Client: The target is a protein containing a thioesterase superfamily domain, from Pseudovibrio.

Target sequence: MTYSFNTDKSISIRDETEFQRFIGYELELFPEEGTAICALNIDAKYANRSGVVHGAIVTMLLDNACGASCSASVDPTGKQPFVTLSLTVNFVAPAICKRLVAKGKVVGGGKSTLFAEAELFDEKNQLIATATGPFKRAPQREARLDDV

Starting minibinder: HILTDAEKIALAQANAQEILQTAIDFLEAREDARVRTLSLEPLELGPDVVRYRARLRLELRNGDAYLLQADITATATSSTATVTLIRKLPR

Predicted starting complex, target first:
Amino acid sequence: MTYSFNTDKSISIRDETEFQRFIGYELELFPEEGTAICALNIDAKYANRSGVVHGAIVTMLLDNACGASCSASVDPTGKQPFVTLSLTVNFVAPAICKRLVAKGKVVGGGKSTLFAEAELFDEKNQLIATATGPFKRAPQREARLDDV
Amino acid sequence: HILTDAEKIALAQANAQEILQTAIDFLEAREDARVRTLSLEPLELGPDVVRYRARLRLELRNGDAYLLQADITATATSSTATVTLIRKLPR
């Protein structure tokens, strides 16, 4: 796992879980704002033969940005897990690009359930997709530092 | 007022120390752990940038310990620390 810390108090997380390492996305948390970014550099393994990124990858980036924003909004370390109860995704444009960036934020909720939204942009800052949905606070686990 | 080279280096070094402490504090809170600095090696010291490599020991409440590496880059006005898990340490 890799954490990066910056002057602006943002926190970047890479290679923390097996899924994150396998997919290759980066996560950036902004606890003071209650927002998060999930980003992925695109190569052929994410796309069909026409170079269009698969909708499952688009959805995964939006879902991660939403969930991470929920965690960052209640926990400055981003340790508080949330689970997706549902997610509505609108695919606005085909993802033919070199990089996708999902920007997530909490828009409402209470202690146990938060409502989050996310927007997905390509490297040209074109809107590719949007998502919204409820996220439920989940129990925390013991420390998850595994052998590398 | 224009900063001298020595003042730029001193500010950059202070910024490097601050961001390393920020990383340590984050790790202690997130992992419920204690973190010690084992070493801090200067890689570059100049008025435009300072760079350090730190080795950290992270110890969990159950006694398991891990070796981490922190790569730090700072200027008079900015800083970044990148912390990577290297290996689990034997008990």

Consultant: All the structures and outcomes here are model predictions, untested by experiment.

Client: What happens in the first trial, with R30→H/V83→M in the binder?

Consultant: Predicted affinity falls sharply. In the starting binder, R30 on helix 1 forms a salt bridge with target E16 and hydrogen bonds to target Y3 and the T77 backbone. V83, on strand 4, pairs its backbone with target Y3 and rests against F5. The variant cannot be placed reliably, so its contacts are unknown, though histidine is probably too short and too weakly charged to replace arginine. The starting design remains the current lead.

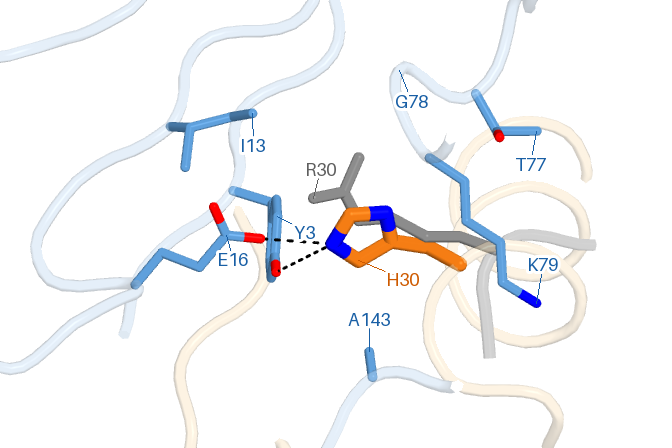
R30→H, with the old side chain gray, the new one orange, and target residues including Y3, E16 and T77 blue. Only one of the repeated predictions is pictured each time, with dashes for its possible hydrogen bonds; the text goes by what most predictions agree on, which may be fewer bonds.

Client: What about T84→M/L85→V?

Consultant: Predicted affinity is about the same, and neither change is kept. On strand 4, position 84 only grazes target M1 and T2 with either side chain. Valine at 85 still touches target M1 but lacks leucine's backbone hydrogen bond to it and its contact with target V148, which suggests those interactions are dispensable.

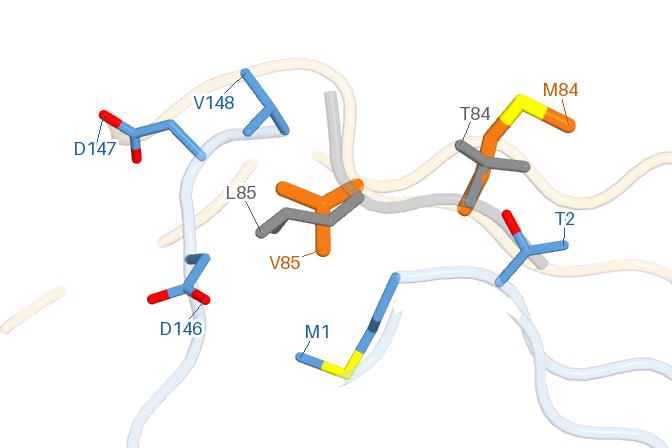
T84→M/L85→V beside target M1, T2 and V148.

Client: And E31→F/S79→A?

Consultant: This gives a large rise in predicted affinity and becomes the current lead. On helix 1, E31 touches only target L145, whereas F31 also reaches M1, Y3 and A143. An aromatic ring plausibly suits that largely nonpolar patch better than a carboxylate. On strand 4, A79 keeps the backbone pairing with target T7 but loses serine's other hydrogen bonds, and binder R30 loses contact with target Y3. The new packing is the likelier source of the gain, though the changes are not separated.

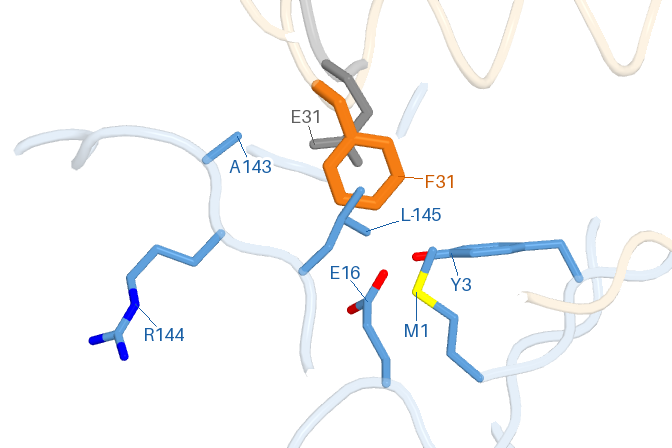
E31→F among target M1, Y3, A143 and L145.

Client: How does F31→Y/A79→S compare with that?

Consultant: Predicted affinity falls. Binder Y31 gains a hydrogen bond to target Y3 but loses the contact with M1, while S79 recovers its bonds to target T7. Extra hydrogen bonds need not help, since polar groups must shed water to make them. That cost or the lost packing could be responsible, and either change may contribute.

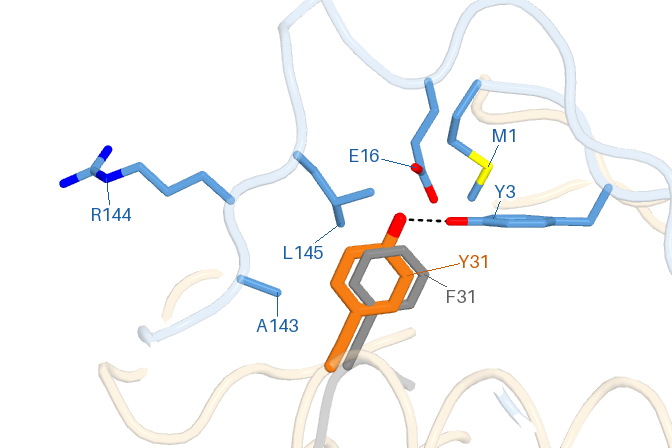
F31→Y with target M1, Y3, A143 and L145.

Client: What does I19→N/R30→M do?

Consultant: It brings a steep fall in predicted affinity, with no dependable model of the complex. In the current lead, I19 on helix 1 lies against target F5 and N6, while R30 engages target E16 and the backbone of T77 and G78. Asparagine would put a polar group beside an aromatic ring, and methionine offers neither arginine's charge nor its hydrogen bond donors.

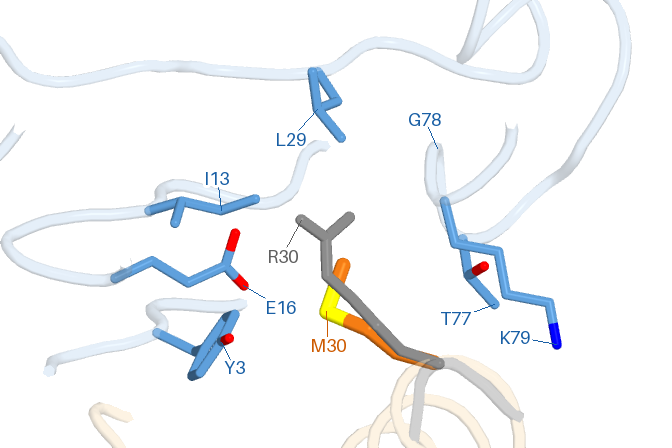
R30→M overlaid on the earlier design's pose, near target E16, T77 and G78.

Client: And A23→L/T82→I?

Consultant: Predicted affinity falls a long way, and the binder's placement becomes uncertain. A23 on helix 1 sits against target F5, where leucine may not have room. T82 on strand 4 hydrogen bonds to target S4, which an isoleucine side chain cannot do. Either could account for the result.

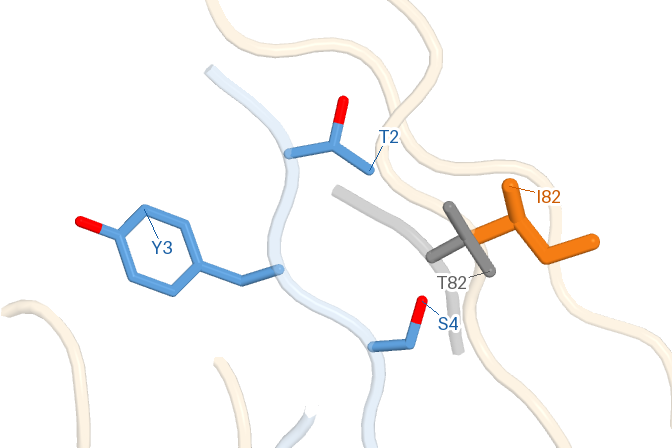
T82→I superimposed on the earlier design's pose, beside target T2, Y3 and S4.

Client: What if the pair is A23→L/V83→Q?

Consultant: Again there is a large fall in predicted affinity. Binder A23 and V83 both touch target F5, one from the helix and one from the strand. No trustworthy arrangement emerges for the variant, but extra bulk and a polar amide could both disturb the packing around that ring.

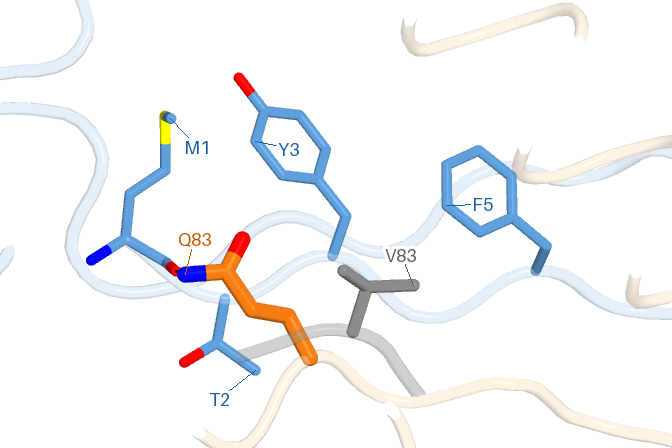
V83→Q near target Y3 and F5.

Client: How does R30→A/A81→T fare?

Consultant: Predicted affinity falls heavily. Binder A30 touches target T77 and K79, but the salt bridge to E16 and the hydrogen bonds to the T77 and G78 backbone are gone. On strand 4, T81 retains the backbone pairing with target F5 and adds packing against it. Losing arginine's polar network seems the likelier cause, although threonine cannot be cleared.

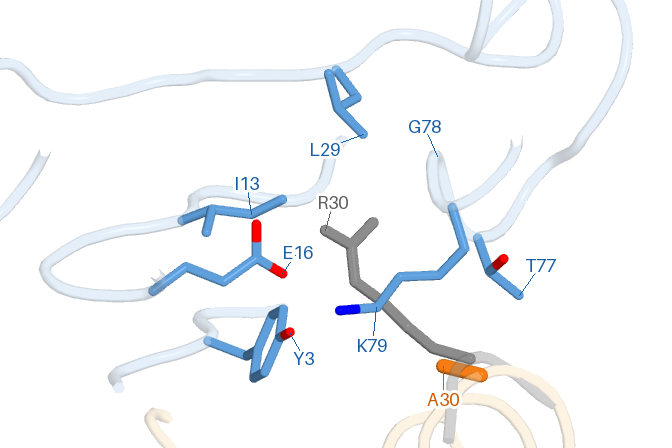
R30→A with target E16, T77, G78 and K79.

Client: And R30→A/V83→R?

Consultant: The pair sends predicted affinity far below the current lead's, leaving no reliable contacts to inspect. Alanine again removes the charged partner of target E16. An arginine at binder position 83 does not compensate, perhaps because it puts a long, charged chain where valine meets target F5.

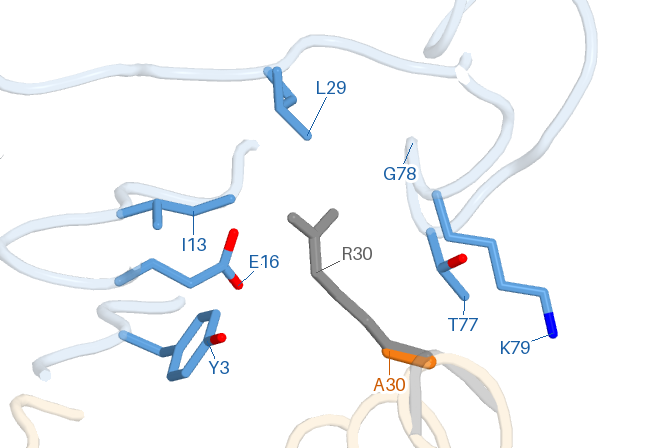
R30→A laid over the earlier design's pose, with target Y3, E16 and T77.

Client: What comes of R30→P/V83→S?

Consultant: Predicted affinity falls steeply, and the bound arrangement is unresolved. Proline cannot make arginine's bonds to target E16 or the T77 loop, and it may distort helix 1 as well. Serine at binder position 83 would offer target F5 less nonpolar surface than valine does.

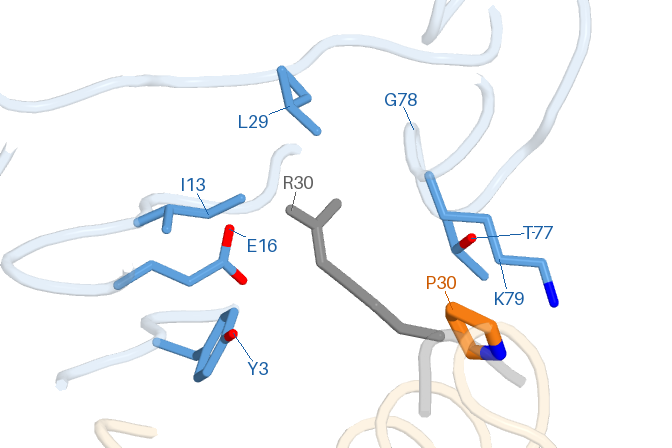
R30→P placed on the earlier design's pose, near target E16, T77 and G78.

Client: What about L27→F/R30→V?

Consultant: Here too the fall in predicted affinity is large. L27 on helix 1 leans on target Y3, and phenylalanine might crowd it, but the variant's position is too uncertain to tell. Valine at 30 cannot form the salt bridge with target E16, so this trial says little about phenylalanine alone.

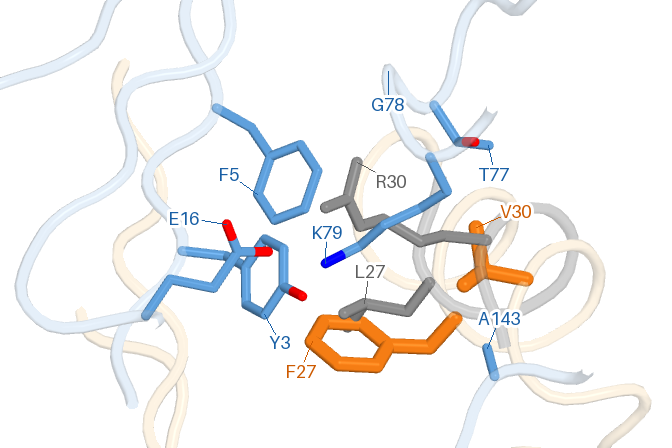
L27→F/R30→V with target Y3, F5, E16 and T77.

Client: And A29→Q/Y66→V?

Consultant: Predicted affinity holds roughly steady, so the current lead stays. Q29 on helix 1 adds contact with target T77 and keeps its backbone hydrogen bond to K79. On strand 3, V66 touches target L145, as tyrosine does. Binder L60 gains contact with target A143, R144 and L145, while binder F31 loses target L145 and binder V83 loses target F5. The gains and losses may cancel.

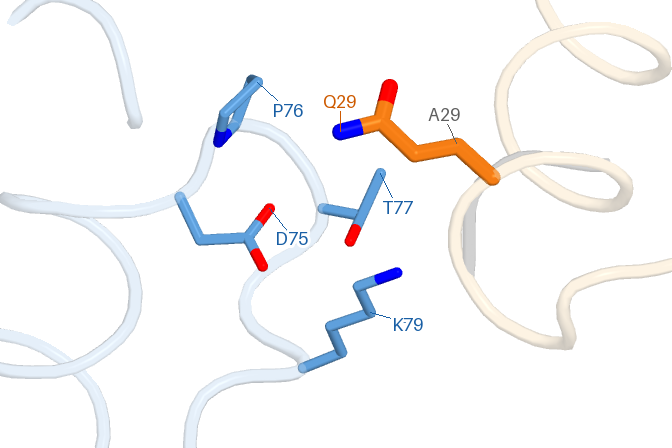
A29→Q beside target P76, T77 and K79.

Client: What does I86→K do by itself?

Consultant: Predicted affinity rises, and K86 joins F31 and A79 in the current lead. Neither side chain at this strand 4 position makes a persistent contact with the target. A hydrogen bond appears between binder T80 and target N6, but the contacts do not clearly explain the gain. Lysine may simply suit a position outside the interface.

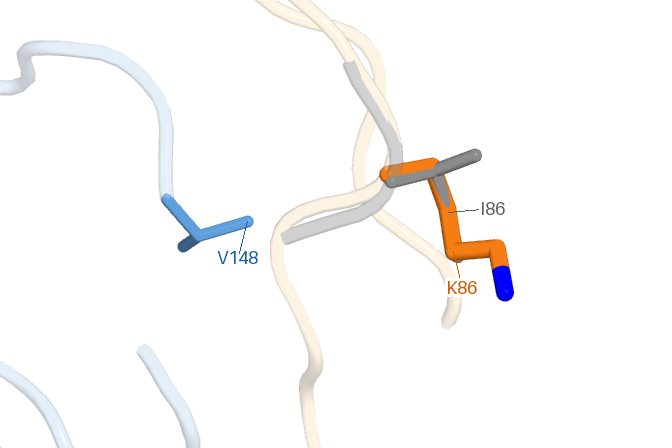
I86→K shown with target V148.

Client: How about N62→D/L85→P?

Consultant: A sharp fall in predicted affinity follows. Binder loop residue N62 only brushes target E142, and aspartate makes no lasting contact, possibly through charge repulsion. P85 still touches target M1 and V148 but loses the backbone hydrogen bond to M1. Valine also loses that bond without an evident penalty, so distortion of strand 4 by proline, or the new negative charge, is a more plausible explanation.

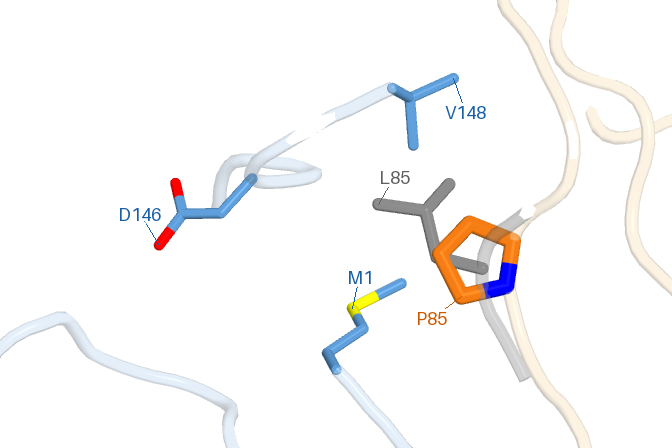
L85→P near target M1, D146 and V148.

Client: And F26→Y?

Consultant: Predicted affinity falls greatly. F26 on helix 1 nestles among target Y3, F5, I11 and T77. Tyrosine keeps those contacts and hydrogen bonds to the T77 backbone, but binder R30 loses its own bond to that backbone, and binder T80 loses its bond to target N6. The added hydroxyl may compete with arginine and be costly to bury in a mostly nonpolar pocket.

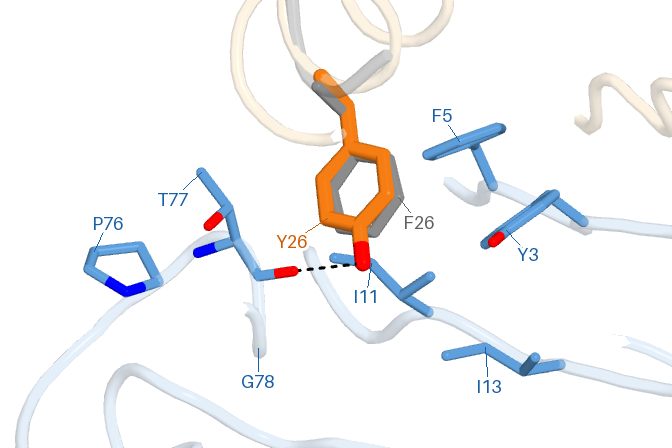
F26→Y among target Y3, F5, I11 and T77.

Client: What happens with Y66→I/T80→R?

Consultant: There is a rise in predicted affinity, and both changes enter the current lead. I66 gives up tyrosine's hydrogen bond to the target L145 backbone but extends its packing from L145 to M1 and V148. On strand 4, the longer R80 hydrogen bonds to target S4 as well as N6. Binder L60 also picks up target A143 and R144, and binder R61 meets target E142, while binder R30 and F31 lose some packing. Broader nonpolar contact and longer polar reach could each help.

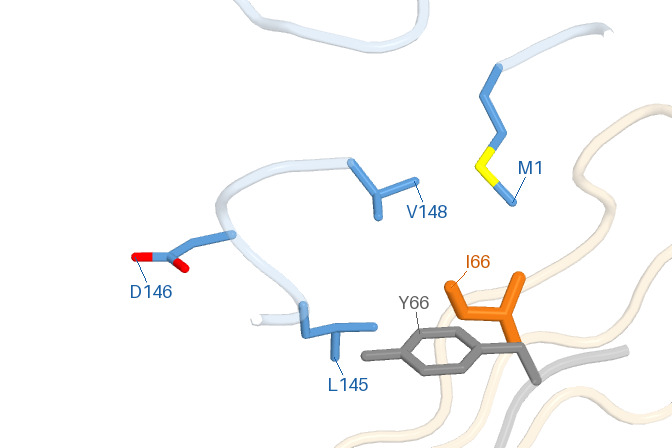
Y66→I beside target M1, L145 and V148.

Client: And A23→S/V83→M?

Consultant: Predicted affinity falls drastically, with no convincing bound structure. Both changes affect binder residues that touch target F5. Serine is small but polar, and methionine is nonpolar but longer than valine, so the site may be sensitive to both polarity and shape. Their separate effects are unknown.

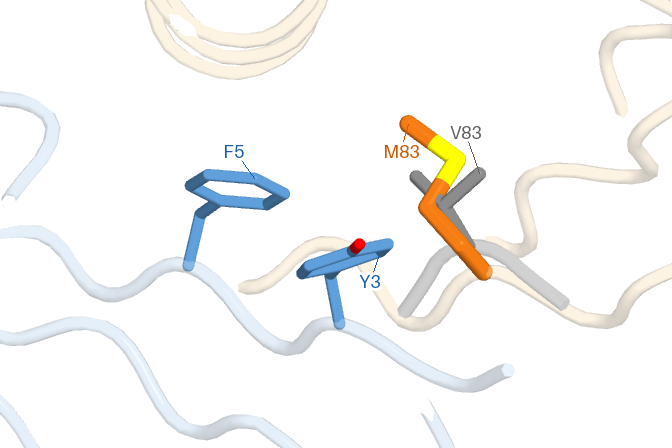
V83→M overlaid on the earlier design's pose, beside target Y3 and F5.

Client: How does I66→W do?

Consultant: With tryptophan, predicted affinity falls. It keeps contact with target L145 and reaches D146, but loses M1 and V148. Binder L60 shifts from target A143 and R144 to L145, and binder R61 no longer rests on target E142. The broad ring seems to fit this patch less well than isoleucine.

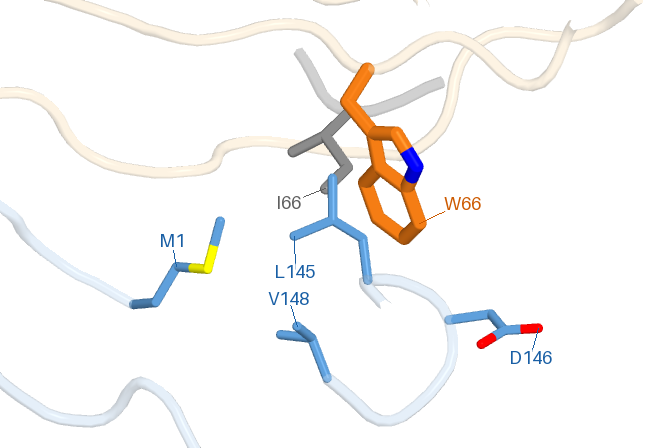
I66→W with target M1, L145, D146 and V148.

Client: What about F26→V?

Consultant: Predicted affinity falls. Valine still touches target F5, I11 and T77 but no longer reaches Y3, and binder L27 gains contact with target F5 without making up the difference. Taken with the tyrosine trial, this suggests that the pocket needs both phenylalanine's size and its nonpolar character.

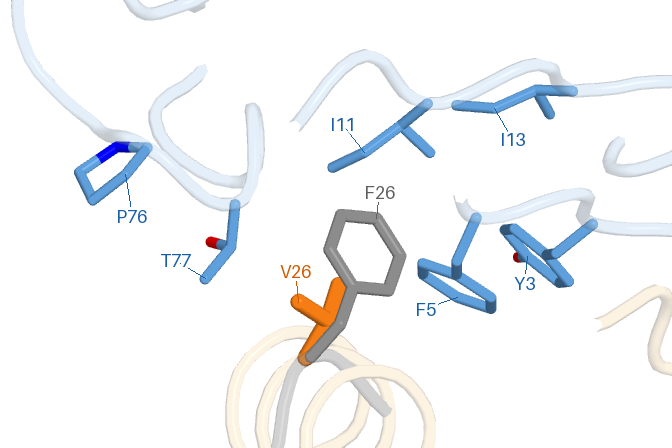
F26→V among target Y3, F5, I11 and T77.

Client: Which design is best overall?

Consultant: The one carrying E31→F/Y66→I/S79→A/T80→R/I86→K. Its predicted affinity is far above the starting design's, and its interface is modelled with confidence.

Final sequence: HILTDAEKIALAQANAQEILQTAIDFLEARFDARVRTLSLEPLELGPDVVRYRARLRLELRNGDAILLQADITATATSARATVTLKRKLPR

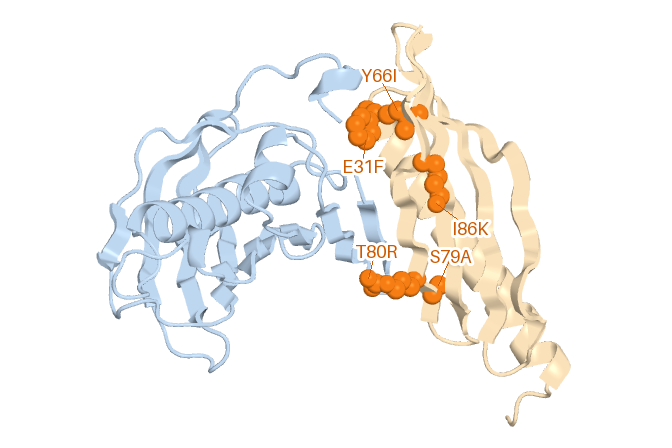
The whole final complex, with the target pale blue, the binder pale orange and the side chains that differ from the start as orange spheres.

Client: So what does this target want from a binder?

Consultant: The predictions favor a strand that pairs with the target's N-terminal stretch, backed by a helix covering target Y3 and F5. Binder positions 79, 81, 83 and 85 supply the backbone pairing, while R80 and T82 add side-chain hydrogen bonds. Around the target's rings, the favored binder residues are nonpolar: phenylalanine at 26, small A23, compact V83, and I19 and L27.

They also favor arginine at 30, linking target E16 to the backbone of T77 and G78. Every variant replacing binder A23, R30 or V83 has much lower predicted affinity, although each carries a second change. Binder F31 and I66 appear to suit the nonpolar patch formed by target M1 and the C-terminal tail, and lysine is preferred to isoleucine at 86.

The predictions argue against tyrosine or valine at 26 and tryptophan at 66. Less directly, they discourage proline at 30 or 85, extra bulk or polarity at 23 and 83, and trading nonpolar packing at 31 for a hydrogen bond.